Scientist: How does a binder cover a greasy patch while accommodating the charges around it? That is the problem on this PRD domain-containing protein from Lactobacillaceae, where leucines lie between arginines and acidic residues. The binder is a helical minibinder of 91 residues.

Target: MKITKLIAGIVDIVQYQYGLTLDVESFNYTRFIGHLRAFMVQRLSNAHPYGAELDGELLALMEQKYPQAAVTVTRIDNFLQTKMGWTLNPDDRVYLILHVWRVTHRQEQ

Starting binder: NPYLDRQVSYLREDIDLLLFIADYFRKPAPPEKKLKRSQFLFDLADDIAAEAEQYRDSGNPAFREIIAFLKAFMRRAERGIARAERAIARQ

A model of the two together, with the target as the first chain:
Amino acid sequence: MKITKLIAGIVDIVQYQYGLTLDVESFNYTRFIGHLRAFMVQRLSNAHPYGAELDGELLALMEQKYPQAAVTVTRIDNFLQTKMGWTLNPDDRVYLILHVWRVTHRQEQ
Amino acid sequence: NPYLDRQVSYLREDIDLLLFIADYFRKPAPPEKKLKRSQFLFDLADDIAAEAEQYRDSGNPAFREIIAFLKAFMRRAERGIARAERAIARQ
């Protein structure tokens, strides 16, 4: 499956979960897409960070702090598992929670 | 300018998140995990700085202050990366 289709699916999930439409012309959206593309490229190249995971405890804290982003990332994980057979590790989940929160907590002006 | 004030506010919320994660990462850890933590902090700070850069010349001085803070933070994270790499090499 092409990276562009995966990214479109993720954007759809974010918009549905938040009940919002991301402004595709905004800098914030462009940065979000860039992070998703970098994430996809890393996974396709098997360029996982060296052996150690960040922290399972940090994931729990991020999920508690940003529960809507955490639910969204669970939906993203399910989507990627269905399309690519990928399972997000705790580091991947922290990364995605962070960037989903950053793109969504900024309402368009 | 209310628009620029909102952008400053958003960037400060991003910095609050950066510092929250940085504070959590002060906990003891093996050097491989410390390396990952420092790399993560550097990348996040760089991303926030890149967003702030689009407003550098906007006339609101807060953006340059935010950029300077983040650049200093990134230099500190780079030192953390180097320390962790040396500790790993000694294993």

Colleague: The structures are modelled and the binding effects computed from them, so nothing here is measured. Each design is built on, and compared with, the best so far, called the reference.

Scientist: Binder Lys33, in helix 2, rests against target Leu54. K33Q: keep or toss, binding-wise?

Colleague: Either. Predicted binding is unaffected, so Lys33 stays. Glutamine hydrogen-bonds to the backbone of target Glu53 and Leu54, while binder Tyr10 loses target Gln109, perhaps an even trade.

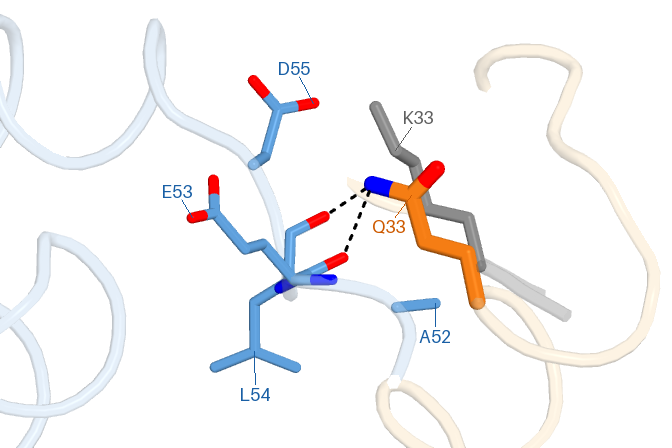
K33Q beside target Glu53 and Leu54, with the old side chain gray, the new one orange and target residues blue. The close-ups each come from a single predicted structure, whose polar contacts are dashed; a bond that most other predictions lack is treated as absent in the text.

Scientist: Binder Tyr24, in helix 1, contacts target Asp55, Glu57, Leu58 and Leu61, and hydrogen-bonds to the Leu58 backbone. Does Y24V make it bind better?

Colleague: Yes, predicted binding goes up, and this becomes the reference. Valine keeps only target Leu58, which binder Ile21 now reaches too. A smaller side chain may let the helix settle against that leucine.

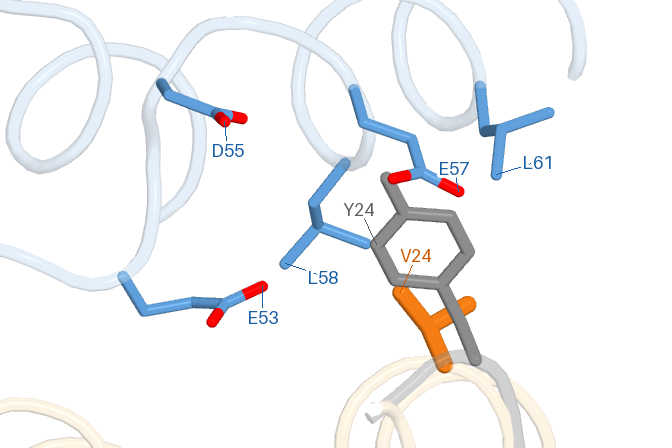
Y24V near target Asp55, Glu57, Leu58 and Leu61.

Scientist: Binder Lys33 now lies against target Glu53. True or false: K33L weakens binding.

Colleague: False; computed binding barely shifts, and the reference stands. Leucine meets target Leu54 instead. With charged, polar and greasy residues all tolerated, this position probably contributes little.

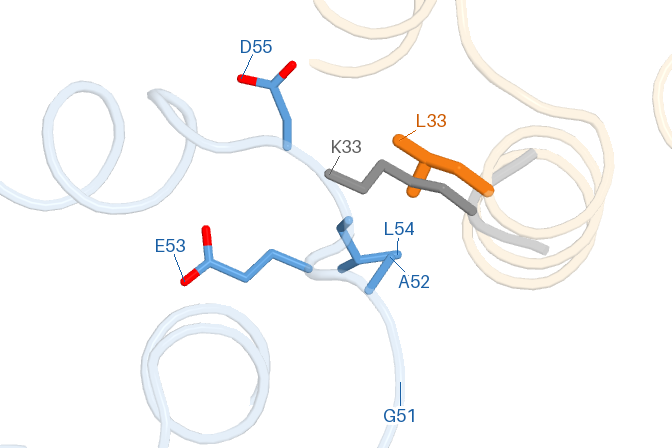
K33L beside target Glu53 and Leu54.

Scientist: Binder Ala50, in helix 2, only grazes target Phe27 and Arg31. Relative to the reference, is A50E tighter or looser?

Colleague: Neither; modelled affinity matches, so alanine stays. Glutamate forms a salt bridge with target Arg31, and binder Val24 reaches target Leu61. The cost of stripping water from the charges may cancel the gain.

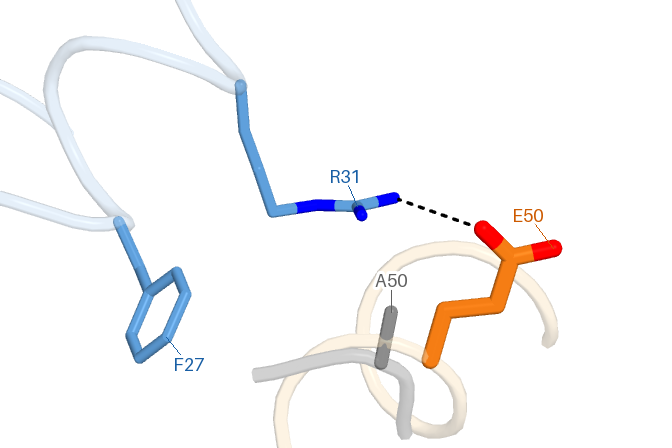
A50E with target Phe27 and Arg31.

Scientist: Binder Gln54, a turn further along, leans on target Phe27. Will the target be bound less tightly after Q54V?

Colleague: No, about equally tightly in the prediction, and glutamine stays. Valine still meets that ring, which may be enough. Elsewhere, binder Glu13 gains packing against target His105, while binder Asp47 loses its packing against target His35.

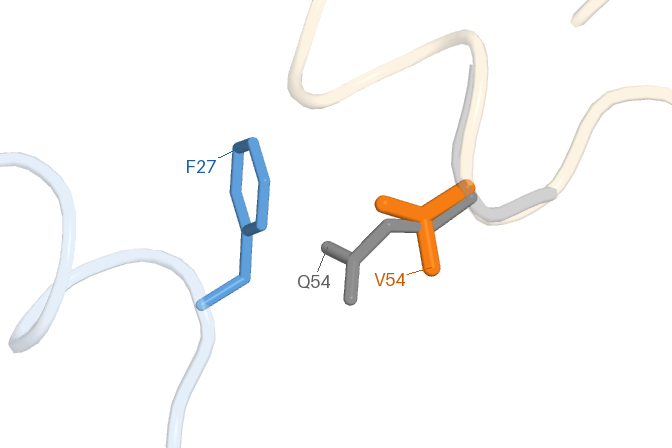
Q54V beside target Phe27.

Scientist: Binder Glu51, in helix 2, touches target Phe27 and forms salt bridges with Arg102 and Arg106. E51D: keep or toss?

Colleague: Either. Expected binding is unaffected, and Glu51 remains. Aspartate retains those partners and adds a bridge to target Arg31. The negative charge plausibly matters more than side-chain length here.

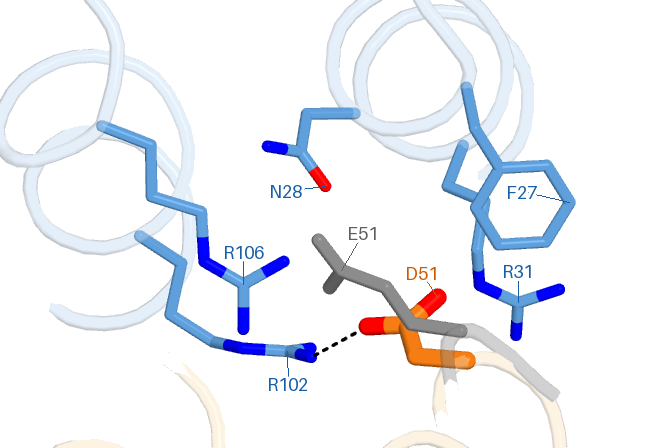
E51D among target Phe27, Arg31, Arg102 and Arg106.

Scientist: Binder Asp14, in helix 1, sits against target Arg102 and pairs with both it and Arg106. Does D14K improve binding?

Colleague: No, it is predicted to bind worse and is dropped. Lysine gives up those salt bridges and lies against target Trp101. Binder Glu51 also loses its bridge to target Arg106. A positive charge beside these arginines probably disrupts the wider network.

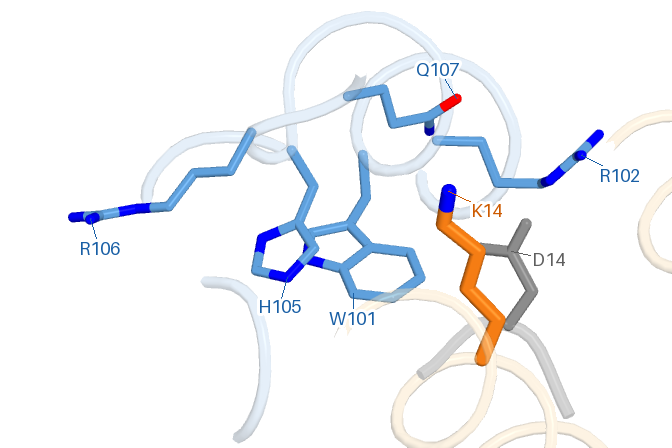
D14K near target Trp101, Arg102 and Arg106.

Scientist: Next door, binder Glu13 hydrogen-bonds to target His105. True or false: E13T makes a weaker binder.

Colleague: False; predicted binding hardly moves, so the reference holds. Threonine trades the hydrogen bond for contact with target Trp101, apparently of similar value.

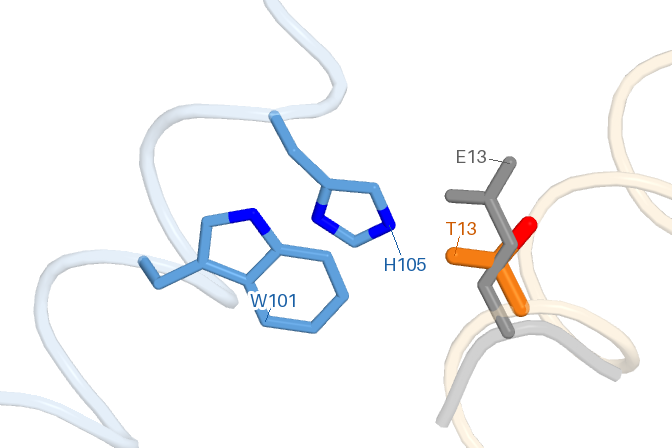
E13T with target Trp101 and His105.

Scientist: Binder Phe25, in helix 1, presses against target Leu58. Is the F25H design tighter or looser than the reference?

Colleague: Neither; computed affinity is about level, and phenylalanine stays. Histidine only skims target Leu54, Asp55 and Leu58, but binder Val24 picks up target Leu61, which may compensate.

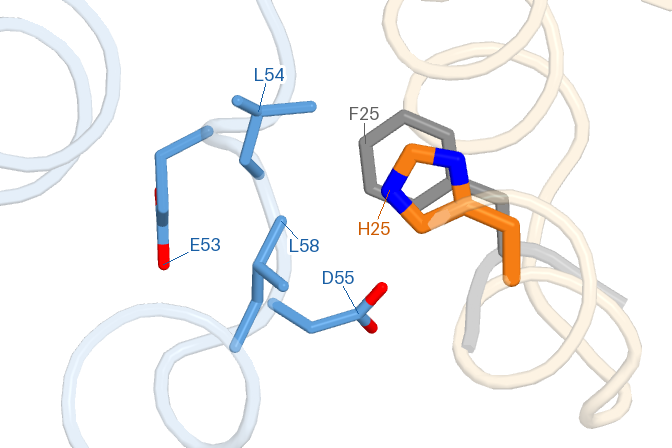
F25H near target Leu54, Asp55 and Leu58.

Scientist: Binder Phe40, in helix 2, nestles against target Val94 and Leu98. Will the target be held less tightly after F40S?

Colleague: Yes, less tightly by prediction, so Phe40 stays. Serine scarcely reaches target Leu58, and the binder shifts position. Some new contacts form, but binder Leu17 loses target Leu98 and Trp101. The large ring probably seats the binder on the hydrophobic patch in a way a small polar residue cannot.

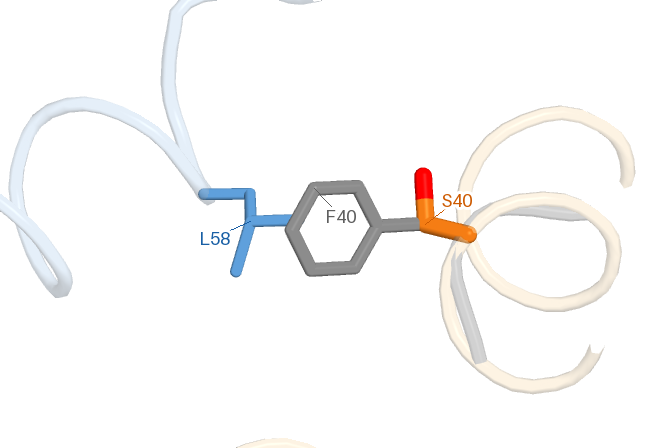
F40S near target Leu58, with the old binder overlaid on the new pose.

Scientist: Binder Lys27, in a loop, forms a salt bridge with target Glu57. K27H: keep or toss?

Colleague: Either. Modelled binding is unaffected, and lysine remains. Histidine finds no lasting partner, while binder Val24 gains target Leu61. A salt bridge from a loop may be worth little when water competes for the charges.

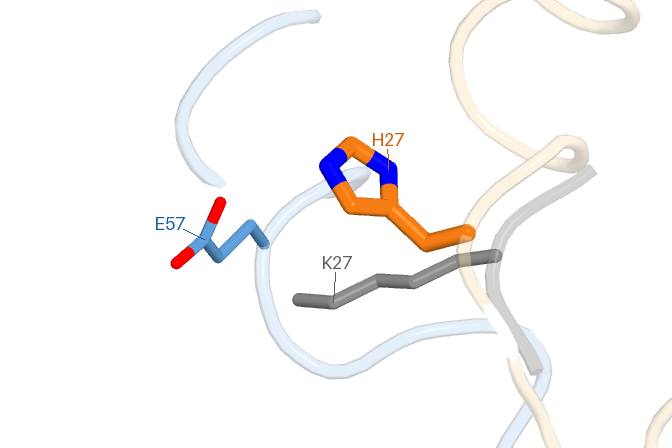
K27H with target Glu57.

Scientist: Binder Ile48, in helix 2, just brushes target Arg102. Does I48L make it bind better?

Colleague: No, predicted binding is worse, so isoleucine stays. Leucine's contact is just as marginal and does not explain the drop. Binder Asp14 does lose its packing against target Arg102, so the altered branching may act indirectly.

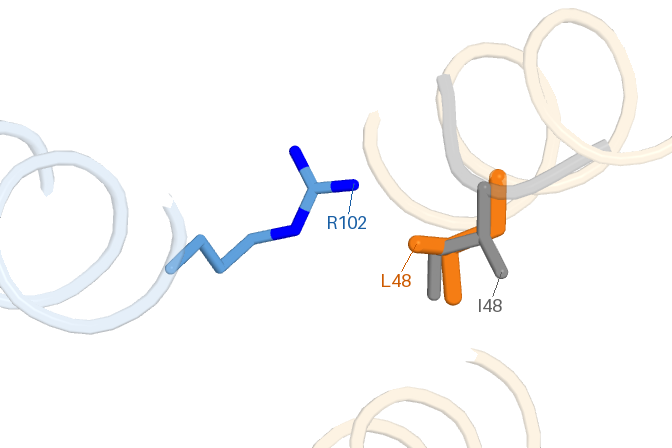
I48L near target Arg102.

Scientist: Back to binder Gln54, against target Phe27. True or false: Q54F weakens binding.

Colleague: False; expected binding barely shifts, and the reference is unchanged. The new ring makes only glancing contact with target Phe27. Since valine is also neutral, little seems to depend on this position.

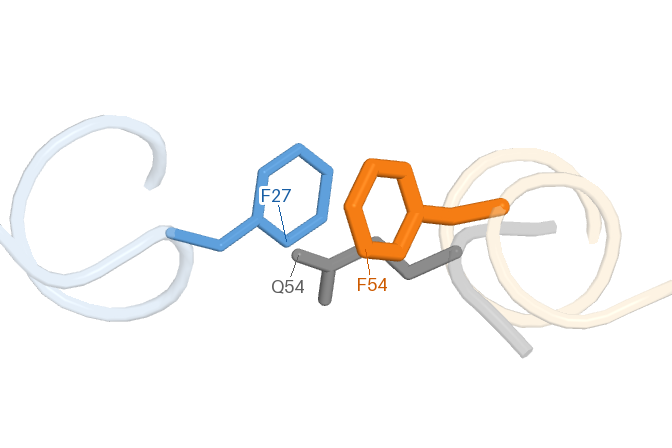
Q54F beside target Phe27.

Scientist: Binder Glu13 still has its hydrogen bond to target His105. Relative to the reference, is E13K tighter or looser?

Colleague: Tighter, in the prediction, and it becomes the reference. Lysine lies against both target Trp101 and His105. Its long, flexible chain may fit these rings better than glutamate does. Removing the acid seems insufficient by itself, since threonine brings no gain.

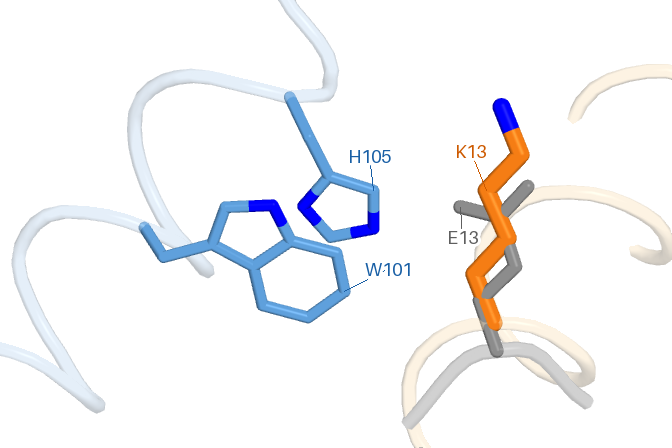
E13K with target Trp101 and His105.

Scientist: Binder Phe20, in helix 1, contacts target Leu61 and Lys65. Will the target be bound less tightly after F20W?

Colleague: No, computed binding is equally tight, and Phe20 stays. Tryptophan adds target Leu58 and Met62, but binder Leu17 loses that methionine. The larger ring may simply take over its neighbour's share of the surface.

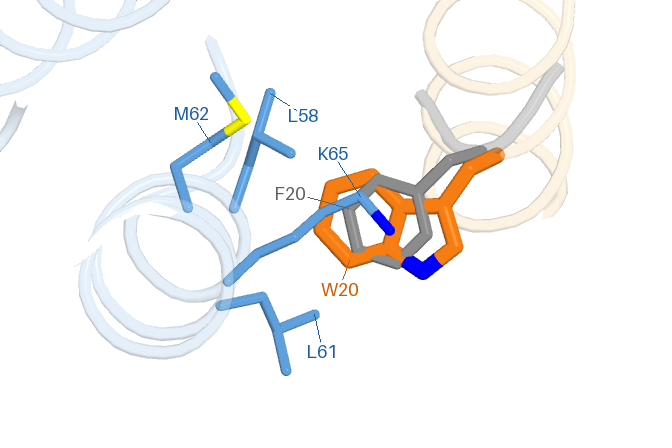
F20W among target Leu58, Leu61, Met62 and Lys65.

Scientist: Binder Asp47, in helix 2, forms salt bridges with target Arg31 and Arg102 and hydrogen-bonds to His35. D47P: keep or toss?

Colleague: Toss; predicted binding is far worse. Proline merely rests against target His35, with all those polar links gone. It also lacks the backbone NH that a helix uses for hydrogen bonding, so strain may add to the damage.

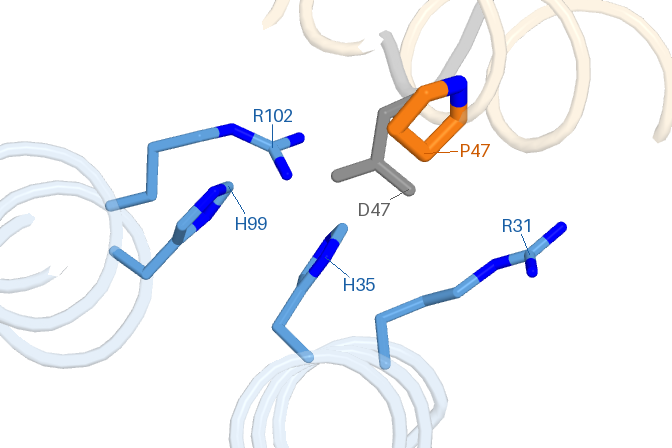
D47P among target Arg31, His35 and Arg102.

Scientist: Binder Arg37, in helix 2, forms a salt bridge with target Asp55. Does R37Q improve binding?

Colleague: Yes, modelled binding goes up, making this the reference. Glutamine touches target Leu54 and hydrogen-bonds to its backbone, while binder Phe25 gains target Asp55. A shorter, neutral amide may fit this target loop more closely, and it sheds water more cheaply than a charge.

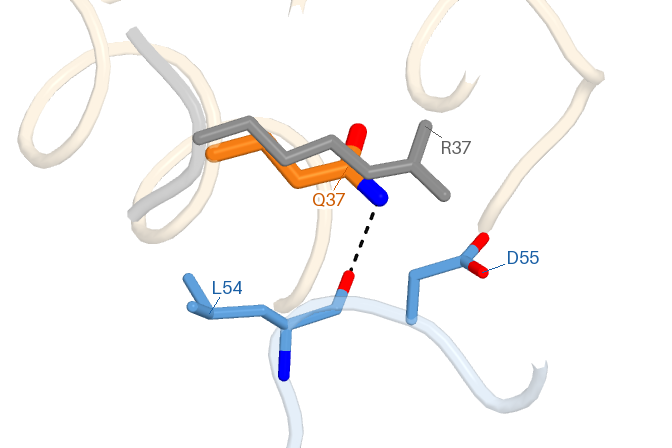
R37Q beside target Leu54 and Asp55.

Scientist: Binder Lys13 lies along target Trp101 and His105. True or false: K13S makes a weaker binder.

Colleague: False; predicted binding barely changes, and lysine is retained. Serine touches only target Trp101, so neither a positive charge nor a long chain seems required. The contacts do not explain why serine matches lysine while threonine only matches glutamate.

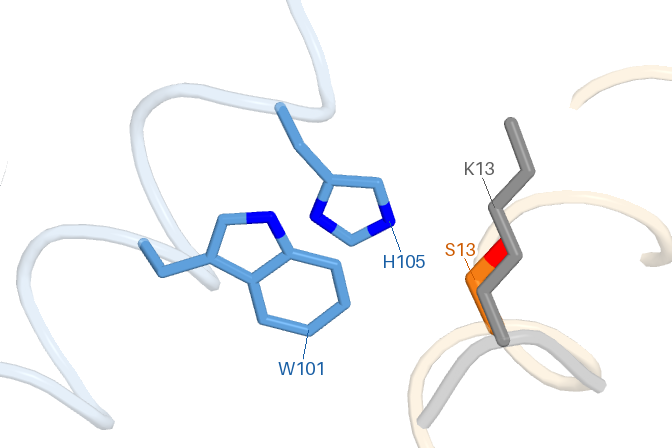
K13S with target Trp101 and His105.

Scientist: Which design ranks best overall?

Colleague: The one carrying E13K+Y24V+R37Q. It is predicted to bind far better than the start, and its interface is modelled with confidence.

Final binder: NPYLDRQVSYLRKDIDLLLFIADVFRKPAPPEKKLKQSQFLFDLADDIAAEAEQYRDSGNPAFREIIAFLKAFMRRAERGIARAERAIARQ

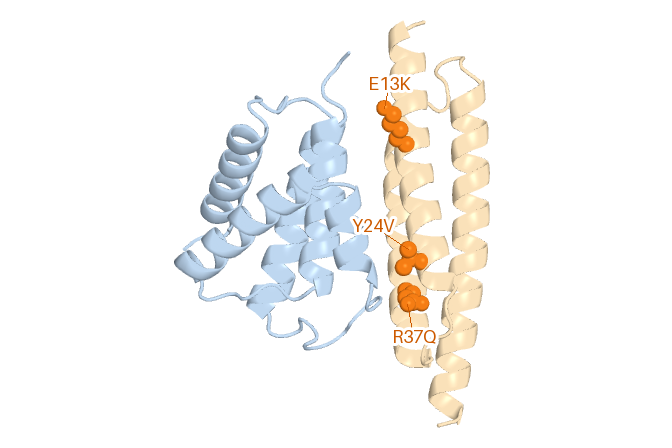
The final complex, with the target pale blue, the binder pale orange and the side chains changed by E13K+Y24V+R37Q as orange spheres.

Scientist: So what does this target want from a binder?

Colleague: The predictions favor acids facing target Arg31, Arg102 and Arg106. The binder supplies Asp14 and Asp47, plus either acid at position 51. They also favor hydrophobic cover for the target's leucines. Binder Phe40 appears to be an anchor, joined at target Leu98 by binder Leu17 and Leu44, though no swap tests those leucines.

Near target Leu54 and Leu58, compact residues fare better: valine over tyrosine at binder position 24, and glutamine over arginine at 37. At binder position 13, lysine is favored over glutamate, with serine about as good. Binder positions 20, 25, 27, 33, 50 and 54 tolerate the swaps tried, and an extra salt bridge or a larger ring need not raise predicted affinity.

The binder changes that the predictions disfavor are a positive charge at 14, a small polar residue at 40, leucine in place of Ile48 and, above all, proline at 47.